Q: The target is a Fis family transcriptional regulator from Spirochaetales, and the sequence may be only one domain of it.
Target: MKEKGQSFSEFMVEQGLYEEAQELAAKKILIYQLEAEMKNQNISKNEMAKRLNTSRSAVNNILDTAYNSSIGSLEKMAYALGKRISITLQ
The binder is an antibody Fv, with a heavy chain (HC) and a light chain (LC), each numbered sequentially.
Starting design: VH: EVQLVESGGGLVQPGGSLRLSCAASGFTISSYDIHWVRQAPGKGLEWVASIYVGGGYISYADSVKGRFTISADTSKNTAYLQMNSLRAEDTAVYYCARSPDPDNGIIYDPSLLAYWGQGTLVTVSS VL: DIQMTQSPSSLSASVGDRVTITCRASQSISGYLAWYQQKPGKAPKLLIYSTDKLQSGVPSRFSGSRSGTDFTLTISSLQPEDFATYYCQQADGGKKTITFGQGTKVEIK

The two are predicted to dock like this:
Amino acid sequence: MKEKGQSFSEFMVEQGLYEEAQELAAKKILIYQLEAEMKNQNISKNEMAKRLNTSRSAVNNILDTAYNSSIGSLEKMAYALGKRISITLQ
Amino acid sequence: EVQLVESGGGLVQPGGSLRLSCAASGFTISSYDIHWVRQAPGKGLEWVASIYVGGGYISYADSVKGRFTISADTSKNTAYLQMNSLRAEDTAVYYCARSPDPDNGIIYDPSLLAYWGQGTLVTVSS
Amino acid sequence: DIQMTQSPSSLSASVGDRVTITCRASQSISGYLAWYQQKPGKAPKLLIYSTDKLQSGVPSRFSGSRSGTDFTLTISSLQPEDFATYYCQQADGGKKTITFGQGTKVEIK
Repeated sequence: MKEKGQSFSEFMVEQGLYEEAQELAAKKILIYQLEAEMKNQNISKNEMAKRLNTSRSAVNNILDTAYNSSIGSLEKMAYALGKRISITLQ
Repeated sequence: EVQLVESGGGLVQPGGSLRLSCAASGFTISSYDIHWVRQAPGKGLEWVASIYVGGGYISYADSVKGRFTISADTSKNTAYLQMNSLRAEDTAVYYCARSPDPDNGIIYDPSLLAYWGQGTLVTVSS
Repeated sequence: DIQMTQSPSSLSASVGDRVTITCRASQSISGYLAWYQQKPGKAPKLLIYSTDKLQSGVPSRFSGSRSGTDFTLTISSLQPEDFATYYCQQADGGKKTITFGQGTKVEIK
């Protein structure tokens, strides 16, 4: 995004913040979809923890949007549900 | 356009080997699941193997474990099925197929076979 | 492993008929299932995914539904191009394996 009169330096910063915001929004959508998929498959957090070879509290953290989970952790959870992730940023 | 082209089929004796290729175009092979599915003459579909290079995931049907190896060469945008210790029951048309494009969501089902090649015939006969 | 049993194995129908094909899963699962169409000498084509969602370009006369472990493909008014073999496929449950039904051949009466 570029506005009339914006410096090149200000434009580059604004683009970086925009991309970060898009990535954060995509993570939140992914977490919502993972929770919905666990419910649809009738998979409890305890069962997910068993599939990931981890604790229930670790599963809670991965699904907590404030925890800032890695994409890798979210991908492993998707894999445990028989799903893949694809993130497309606009 | 998404395309998958199989090659490498032919006549082979029992106990022999063949390598099938699945040349992909219109997409980057490492970004999708690639599957091999076979169909014996006059029979139904049987899944054989799958690979997802991006995640390092590979799976095989029990009927081929230890005999077949799925792989990919991302520089050639091509998947392979190395078939060893071939048996008469491996006679089939072998298809490669790709998982779907994501449908407005982030999560998708990689086991769906949205795009298919034309198939290549493998005949295992003495 | 989950087995998928299709019924009937074959059927004969006329253009314009309503056709129903059933696929039964051997175990209760969360319920995602796909349907494929295959014409002689051609690769299969994905018709329906996630039980009832039409793949792009698939005519609206095709529909999918579920009741328990029974999944149904319906063609509301059979067209000449619909004479083919249909396969269901399990796409569910965190399984790494893929399982097809044995197929249902739809023939001209």
Every structure and outcome discussed here is computed by a structure prediction model, and none has been tested in the laboratory.

Q: The first trial makes the substitution Y32R in LC, against the starting design. Tyr32 sits in CDR-L1, where it hydrogen-bonds to the target's Glu37 and Asn40 and packs against both. Tell me plainly whether Y32R helps or harms the binder's predicted binding.

A: Harms, by a plain margin in the predictions, so the starting design remains the best design so far. The model gives Arg32 no placement it can trust, so its new contacts are unknown. Arg could offer Glu37 an opposite charge, but it gives up an aromatic ring, and that loss may matter more here.

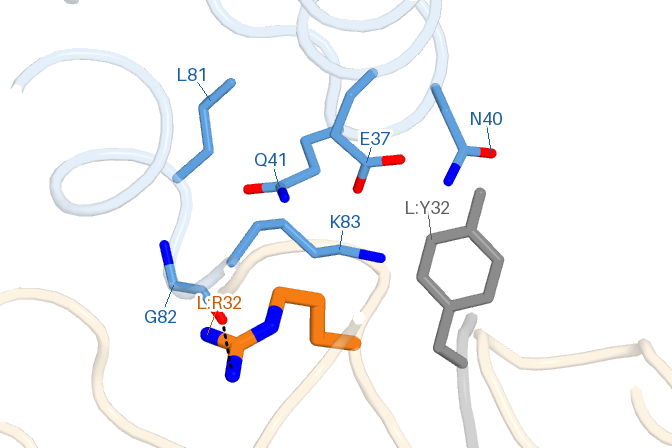
LC Y32R, with the old side chain in gray, the new one in orange and target residues including Glu37 and Asn40 in blue. Throughout, dashed lines are the polar contacts of just the one model drawn; the discussion ignores those that don't recur across predictions.

Q: The next trial is D33S in HC. Asp33, in CDR-H1, forms a salt bridge with the target's Arg84. Would the D33S variant be expected to bind the target better or worse than the best design so far?

A: Much worse than the reference, according to the model, so D33S is not kept. Ser33 has no reliable pose. The likely reason is charge: Ser is polar but neutral, so it cannot replace the salt bridge to Arg84.

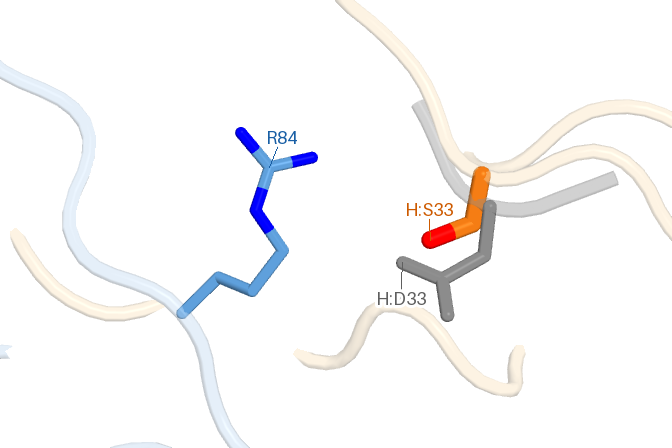
HC D33S beside the target's Arg84.

Q: Now Y52A in HC. Tyr52 lies in CDR-H2 and packs against the target's Arg84, the same residue that Asp33 pairs with. Is Y52A deleterious to predicted binding of the target?

A: Yes, deleterious, to a plain though not extreme degree in the predictions. The best design so far is unchanged. Ala52 is not placed with confidence. Ala is much smaller than Tyr and has no ring, so it probably leaves Arg84 with less to pack against.

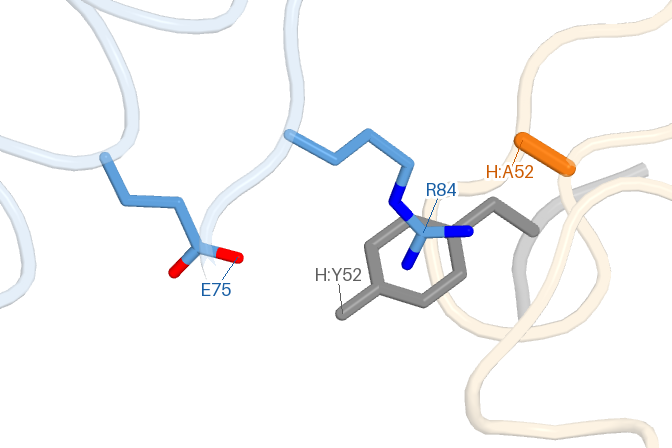
HC Y52A, with the target's Glu75 and Arg84.

Q: The same position again, this time Y52F in HC. The substitution keeps the ring that packs on Arg84 and removes only the hydroxyl. Does Y52F help or harm the binder's predicted binding?

A: Neither, really; the model ranks the two about the same, and the best design so far keeps its Tyr. Phe52 still packs on Arg84. Taken with Y52A, this suggests that the aromatic ring matters at this position and the hydroxyl adds little.

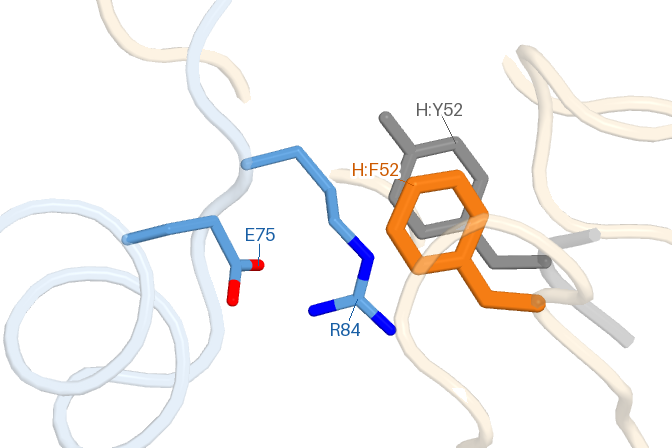
HC Y52F, with the target's Glu75 and Arg84.

Q: Next comes P110Q in HC. Pro110, in CDR-H3, packs on the target's Gly82, Lys83 and Arg84. Would the P110Q variant be predicted to bind better or worse than the best design so far?

A: Worse than the reference, by a plain margin in the model's ranking, so Pro110 stays. Gln110 has no dependable pose, so its contacts cannot be described. One plausible reason is that a longer, polar side chain suits this spot less well than compact, nonpolar Pro.

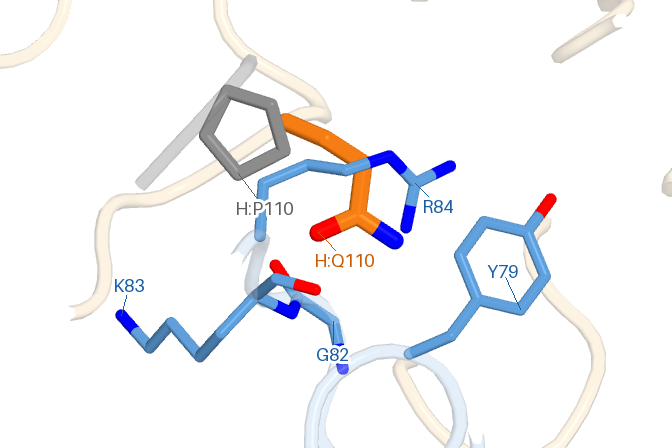
HC P110Q, with target residues including Gly82, Lys83 and Arg84.

Q: The next trial is I106N in HC. Ile106, in CDR-H3, packs on the target's Ile29, Leu30 and Ile87. Its backbone also hydrogen-bonds to Gln33 and to the backbone of Ser86. Is I106N deleterious to predicted binding of the target?

A: No; it is advantageous in the predictions, by a plain margin. I106N is carried forward and becomes the best design so far. Asn106 now hydrogen-bonds to Gln33 and packs on it, while the backbone bond to Ser86 remains. Nearby, HC Asn104 gains packing on Thr88 and HC Ile107 on Ile85, though HC Tyr57 loses its packing on Arg84. Perhaps a polar side chain beside polar Gln33 is worth more than the greasy contacts it replaces.

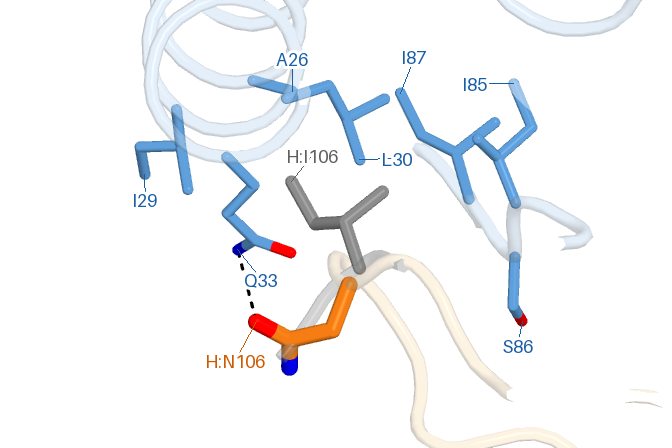
HC I106N, with target residues including Ile29, Leu30, Gln33 and Ile87.

Q: One residue along is I107E in HC. In the new best design so far, Ile107 packs on the target's Gln33, Glu37, Lys83 and Ile85, and its backbone hydrogen-bonds to Gln33. Tell me plainly whether I107E helps or harms predicted binding.

A: Harms, and by a large margin in the predictions. The best design so far keeps Ile107. The model finds no trustworthy position for Glu107. Lys83 might welcome a negative charge, but Glu37 is also negative and Ile85 is nonpolar, so a charged side chain probably fits this mixed patch poorly.

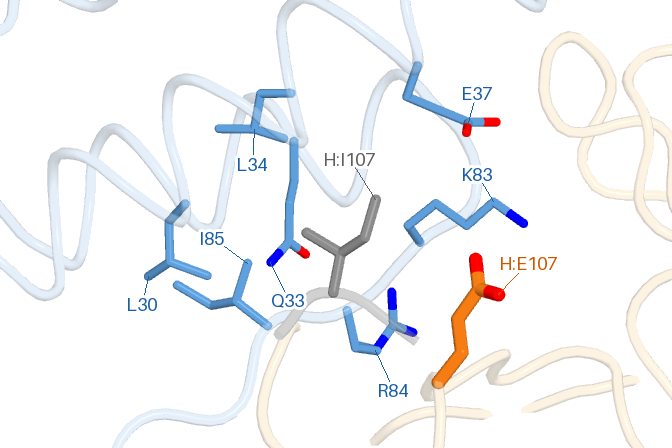
HC I107E laid onto the earlier design's pose, with target residues including Gln33, Glu37, Lys83 and Ile85.

Q: Back to CDR-L1, with Y32W in LC. In the best design so far, Tyr32 makes only marginal contact with the target's Glu37, Asn40 and Lys83. Would the Y32W variant be expected to bind better or worse?

A: Better than the reference, by a large margin in the model's ranking. Y32W is carried forward beside I106N as the best design so far. Trp32 hydrogen-bonds to Glu37 and packs on Glu37 and Lys83. LC Ser30 also gains a hydrogen bond to Glu37 while its backbone loses one to Asn40. The larger aromatic side chain probably covers this charged patch more fully than Tyr, which also fits the poor showing of non-aromatic Arg.

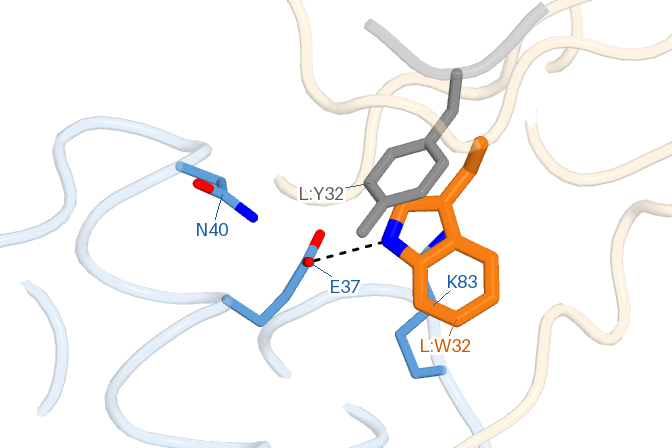
LC Y32W, with the target's Glu37, Asn40 and Lys83.

Q: Now HC position 106 again, with N106Y. Asn106 hydrogen-bonds to the target's Gln33 and packs on it. Is N106Y deleterious to predicted binding?

A: Yes, strongly deleterious in the predictions, so Asn106 stays. Tyr106 packs on Ala26, Ile29, Leu30 and Ile87, and its backbone bonds to Gln33 and Ser86. However, HC Asn104 loses both its hydrogen bond to the backbone of Thr88 and its packing there, and HC Gly105 loses its backbone bond to Ser86. A bulkier side chain may win greasy contacts at the expense of its neighbours.

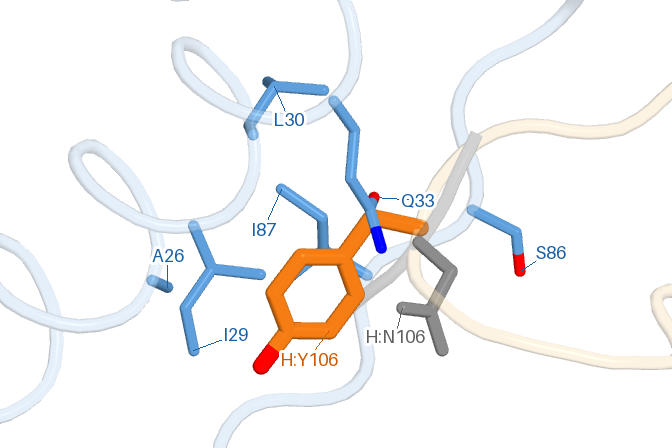
HC N106Y, with target residues including Ile29, Leu30, Gln33 and Ile87.

Q: Next is D33G in HC, which removes the side chain that forms the salt bridge with the target's Arg84. Does D33G help or harm predicted binding?

A: Harms, again by a large margin in the model's ranking, and the best design so far is unchanged. Gly33 has no confident placement. Like Ser, Gly carries no charge to pair with Arg84, so both trials point to the same likely cause.

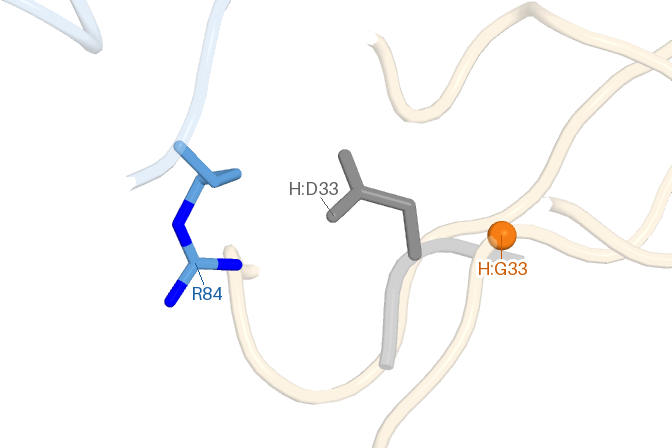
HC D33G beside the target's Arg84.

Q: The next trial is P102V in HC. Pro102, in CDR-H3, packs on the target's Ser86. Would the P102V variant be predicted to bind better or worse than the best design so far?

A: Far worse than the reference, by the model's estimate, so Pro102 stays. Yet Val102 still packs on Ser86, and HC Asn104, Asn106 and Tyr108 gain contacts with Ile87 or Ser86. The one listed loss is the hydrogen bond from LC Ser30 to Glu37. These contacts do not really explain so large a drop.

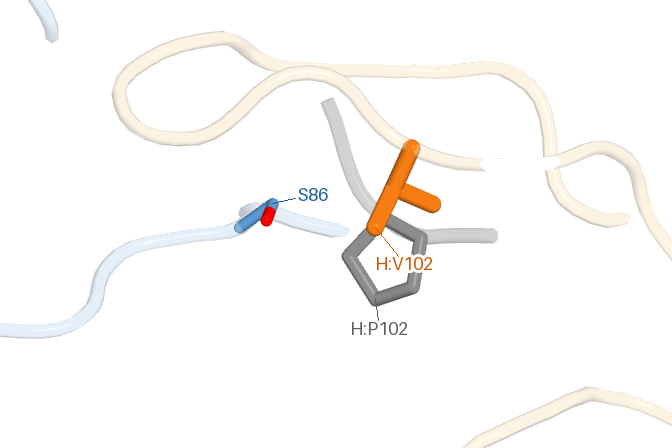
HC P102V beside the target's Ser86.

Q: What about a polar residue there? P102N in HC replaces the same Pro that packs on Ser86. Is P102N deleterious to predicted binding?

A: Yes, deleterious, and by a large margin in the predictions; it is not adopted. Asn102 also keeps the packing on Ser86. Farther away, HC Ile107 loses contact with Leu34, LC Trp32 loses its packing on Glu37, and LC Ser30 loses its hydrogen bond to Glu37. Why a change at 102 should coincide with those losses is not clear from the contacts.

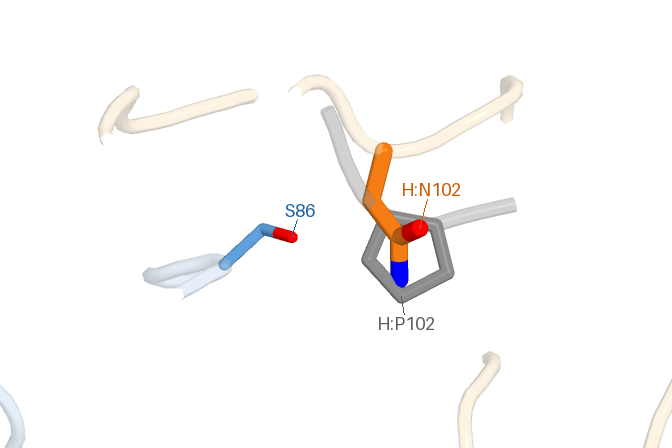
HC P102N beside the target's Ser86.

Q: Now Y57E in HC. Tyr57, in CDR-H2, packs on the target's Tyr79 in the best design so far. Tell me plainly whether Y57E helps or harms predicted binding.

A: Harms, by a large margin in the predictions, and Tyr57 is retained. Glu57 has no reliable pose. Glu has no ring to set against Tyr79 and brings a charge instead, which is probably a poor exchange.

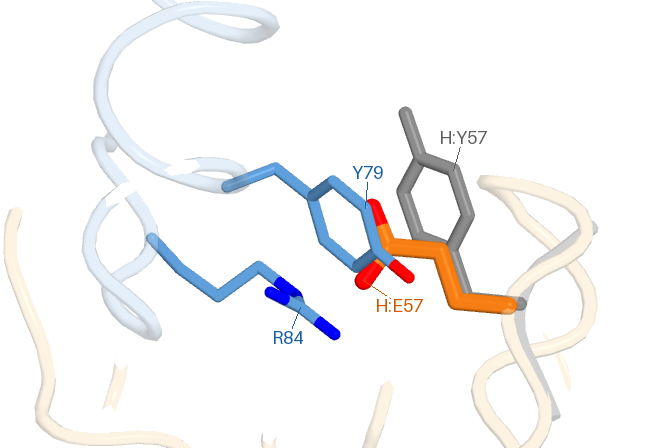
HC Y57E laid onto the earlier design's pose, with the target's Tyr79 and Arg84.

Q: And Y57N in HC, which puts a smaller, uncharged polar residue where Tyr57 packs on Tyr79? Would that variant be predicted to bind better or worse?

A: Much worse than the reference, in the model's ranking, so the best design so far stands. Asn57 is not confidently placed either. Since a neutral residue also fares badly, charge alone is unlikely to be the problem; the lost aromatic ring is the simpler explanation.

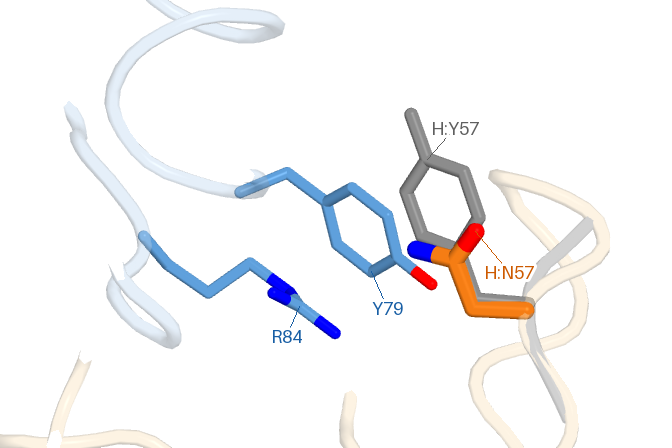
HC Y57N laid onto the earlier design's pose, with the target's Tyr79 and Arg84.

Q: Return to HC position 110, with P110A. Pro110 still packs on the target's Gly82, Lys83 and Arg84. Is P110A deleterious to predicted binding?

A: No, it is neutral: the model ranks it about the same, and the best design so far keeps Pro. Ala110 retains only the packing on Arg84. With Gln having ranked worse, a small nonpolar residue seems to be enough here.

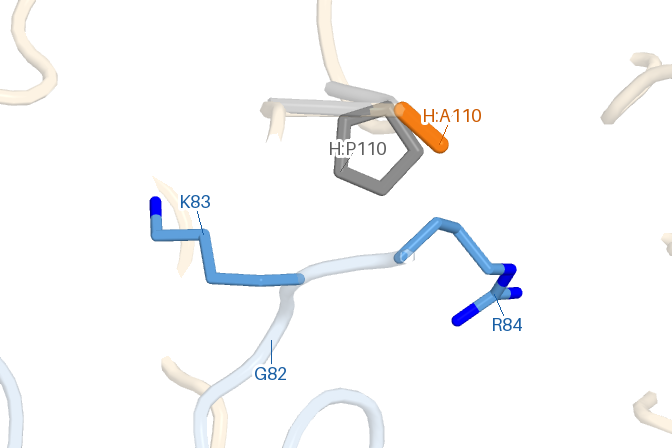
HC P110A, with the target's Gly82, Lys83 and Arg84.

Q: Next is G93M in LC. Gly93, in CDR-L3, lies close to the target's Gln41, Arg51, Ala80, Leu81 and Gly82 but makes only slight contact with them. Does G93M help or harm predicted binding?

A: Harms, by a large margin in the predictions, so Gly93 remains. Met93 does pack on Gln41, and HC Asn106 and Tyr108 gain contacts with Ser86, so the contacts alone do not account for the result. The much larger side chain may simply be too bulky for this close spot.

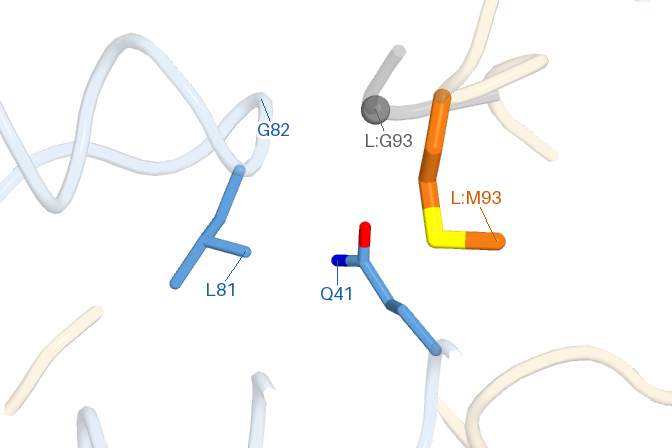
LC G93M, with the target's Gln41, Leu81 and Gly82.

Q: Which design stands as the overall best, and how does it compare with the start?

A: It is the starting design with HC I106N + LC Y32W, predicted to bind far better than the start, though its modelled interface is only moderately confident.
Final design: VH: EVQLVESGGGLVQPGGSLRLSCAASGFTISSYDIHWVRQAPGKGLEWVASIYVGGGYISYADSVKGRFTISADTSKNTAYLQMNSLRAEDTAVYYCARSPDPDNGNIYDPSLLAYWGQGTLVTVSS VL: DIQMTQSPSSLSASVGDRVTITCRASQSISGWLAWYQQKPGKAPKLLIYSTDKLQSGVPSRFSGSRSGTDFTLTISSLQPEDFATYYCQQADGGKKTITFGQGTKVEIK

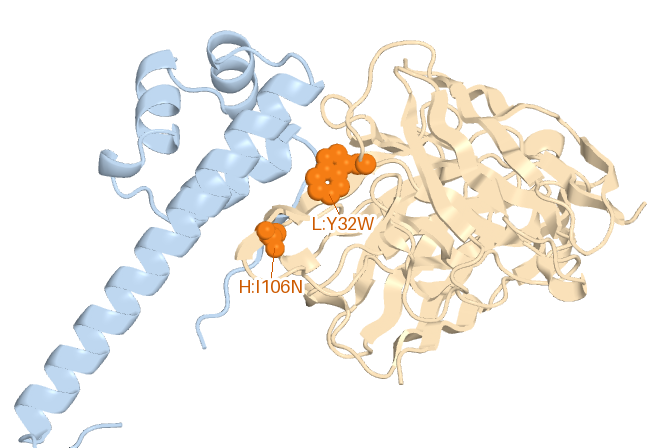
The whole final complex, with the target in pale blue, the binder in pale orange and the side chains that differ from the start as orange spheres.

Q: So what does this target want from a binder?

A: The predictions favor a negative charge at HC 33 to pair with the target's Arg84, since neutral Ser and Gly both rank far lower. An aromatic ring at HC 52 should pack on Arg84, and Tyr or Phe serves equally well. HC 57 favors Tyr against the target's Tyr79, over Glu or Asn.

In CDR-H3, position 106 favors Asn, which reaches Gln33, over greasy Ile or bulky Tyr. Position 107 favors nonpolar Ile over charged Glu. Position 110 accepts small, nonpolar Pro or Ala, but not Gln. Position 102 favors Pro over Val or Asn, for reasons the contacts leave open. HC Asp109 forms a salt bridge with Lys83, but no trial tests it.

On the light chain, position 32 favors a large aromatic residue beside Glu37 and Lys83, with Trp ahead of Tyr and Arg a poor choice. Position 93 favors Gly over bulky Met. The broader caution is that added contacts are not enough: N106Y and G93M both gain some, and both are predicted to bind far worse.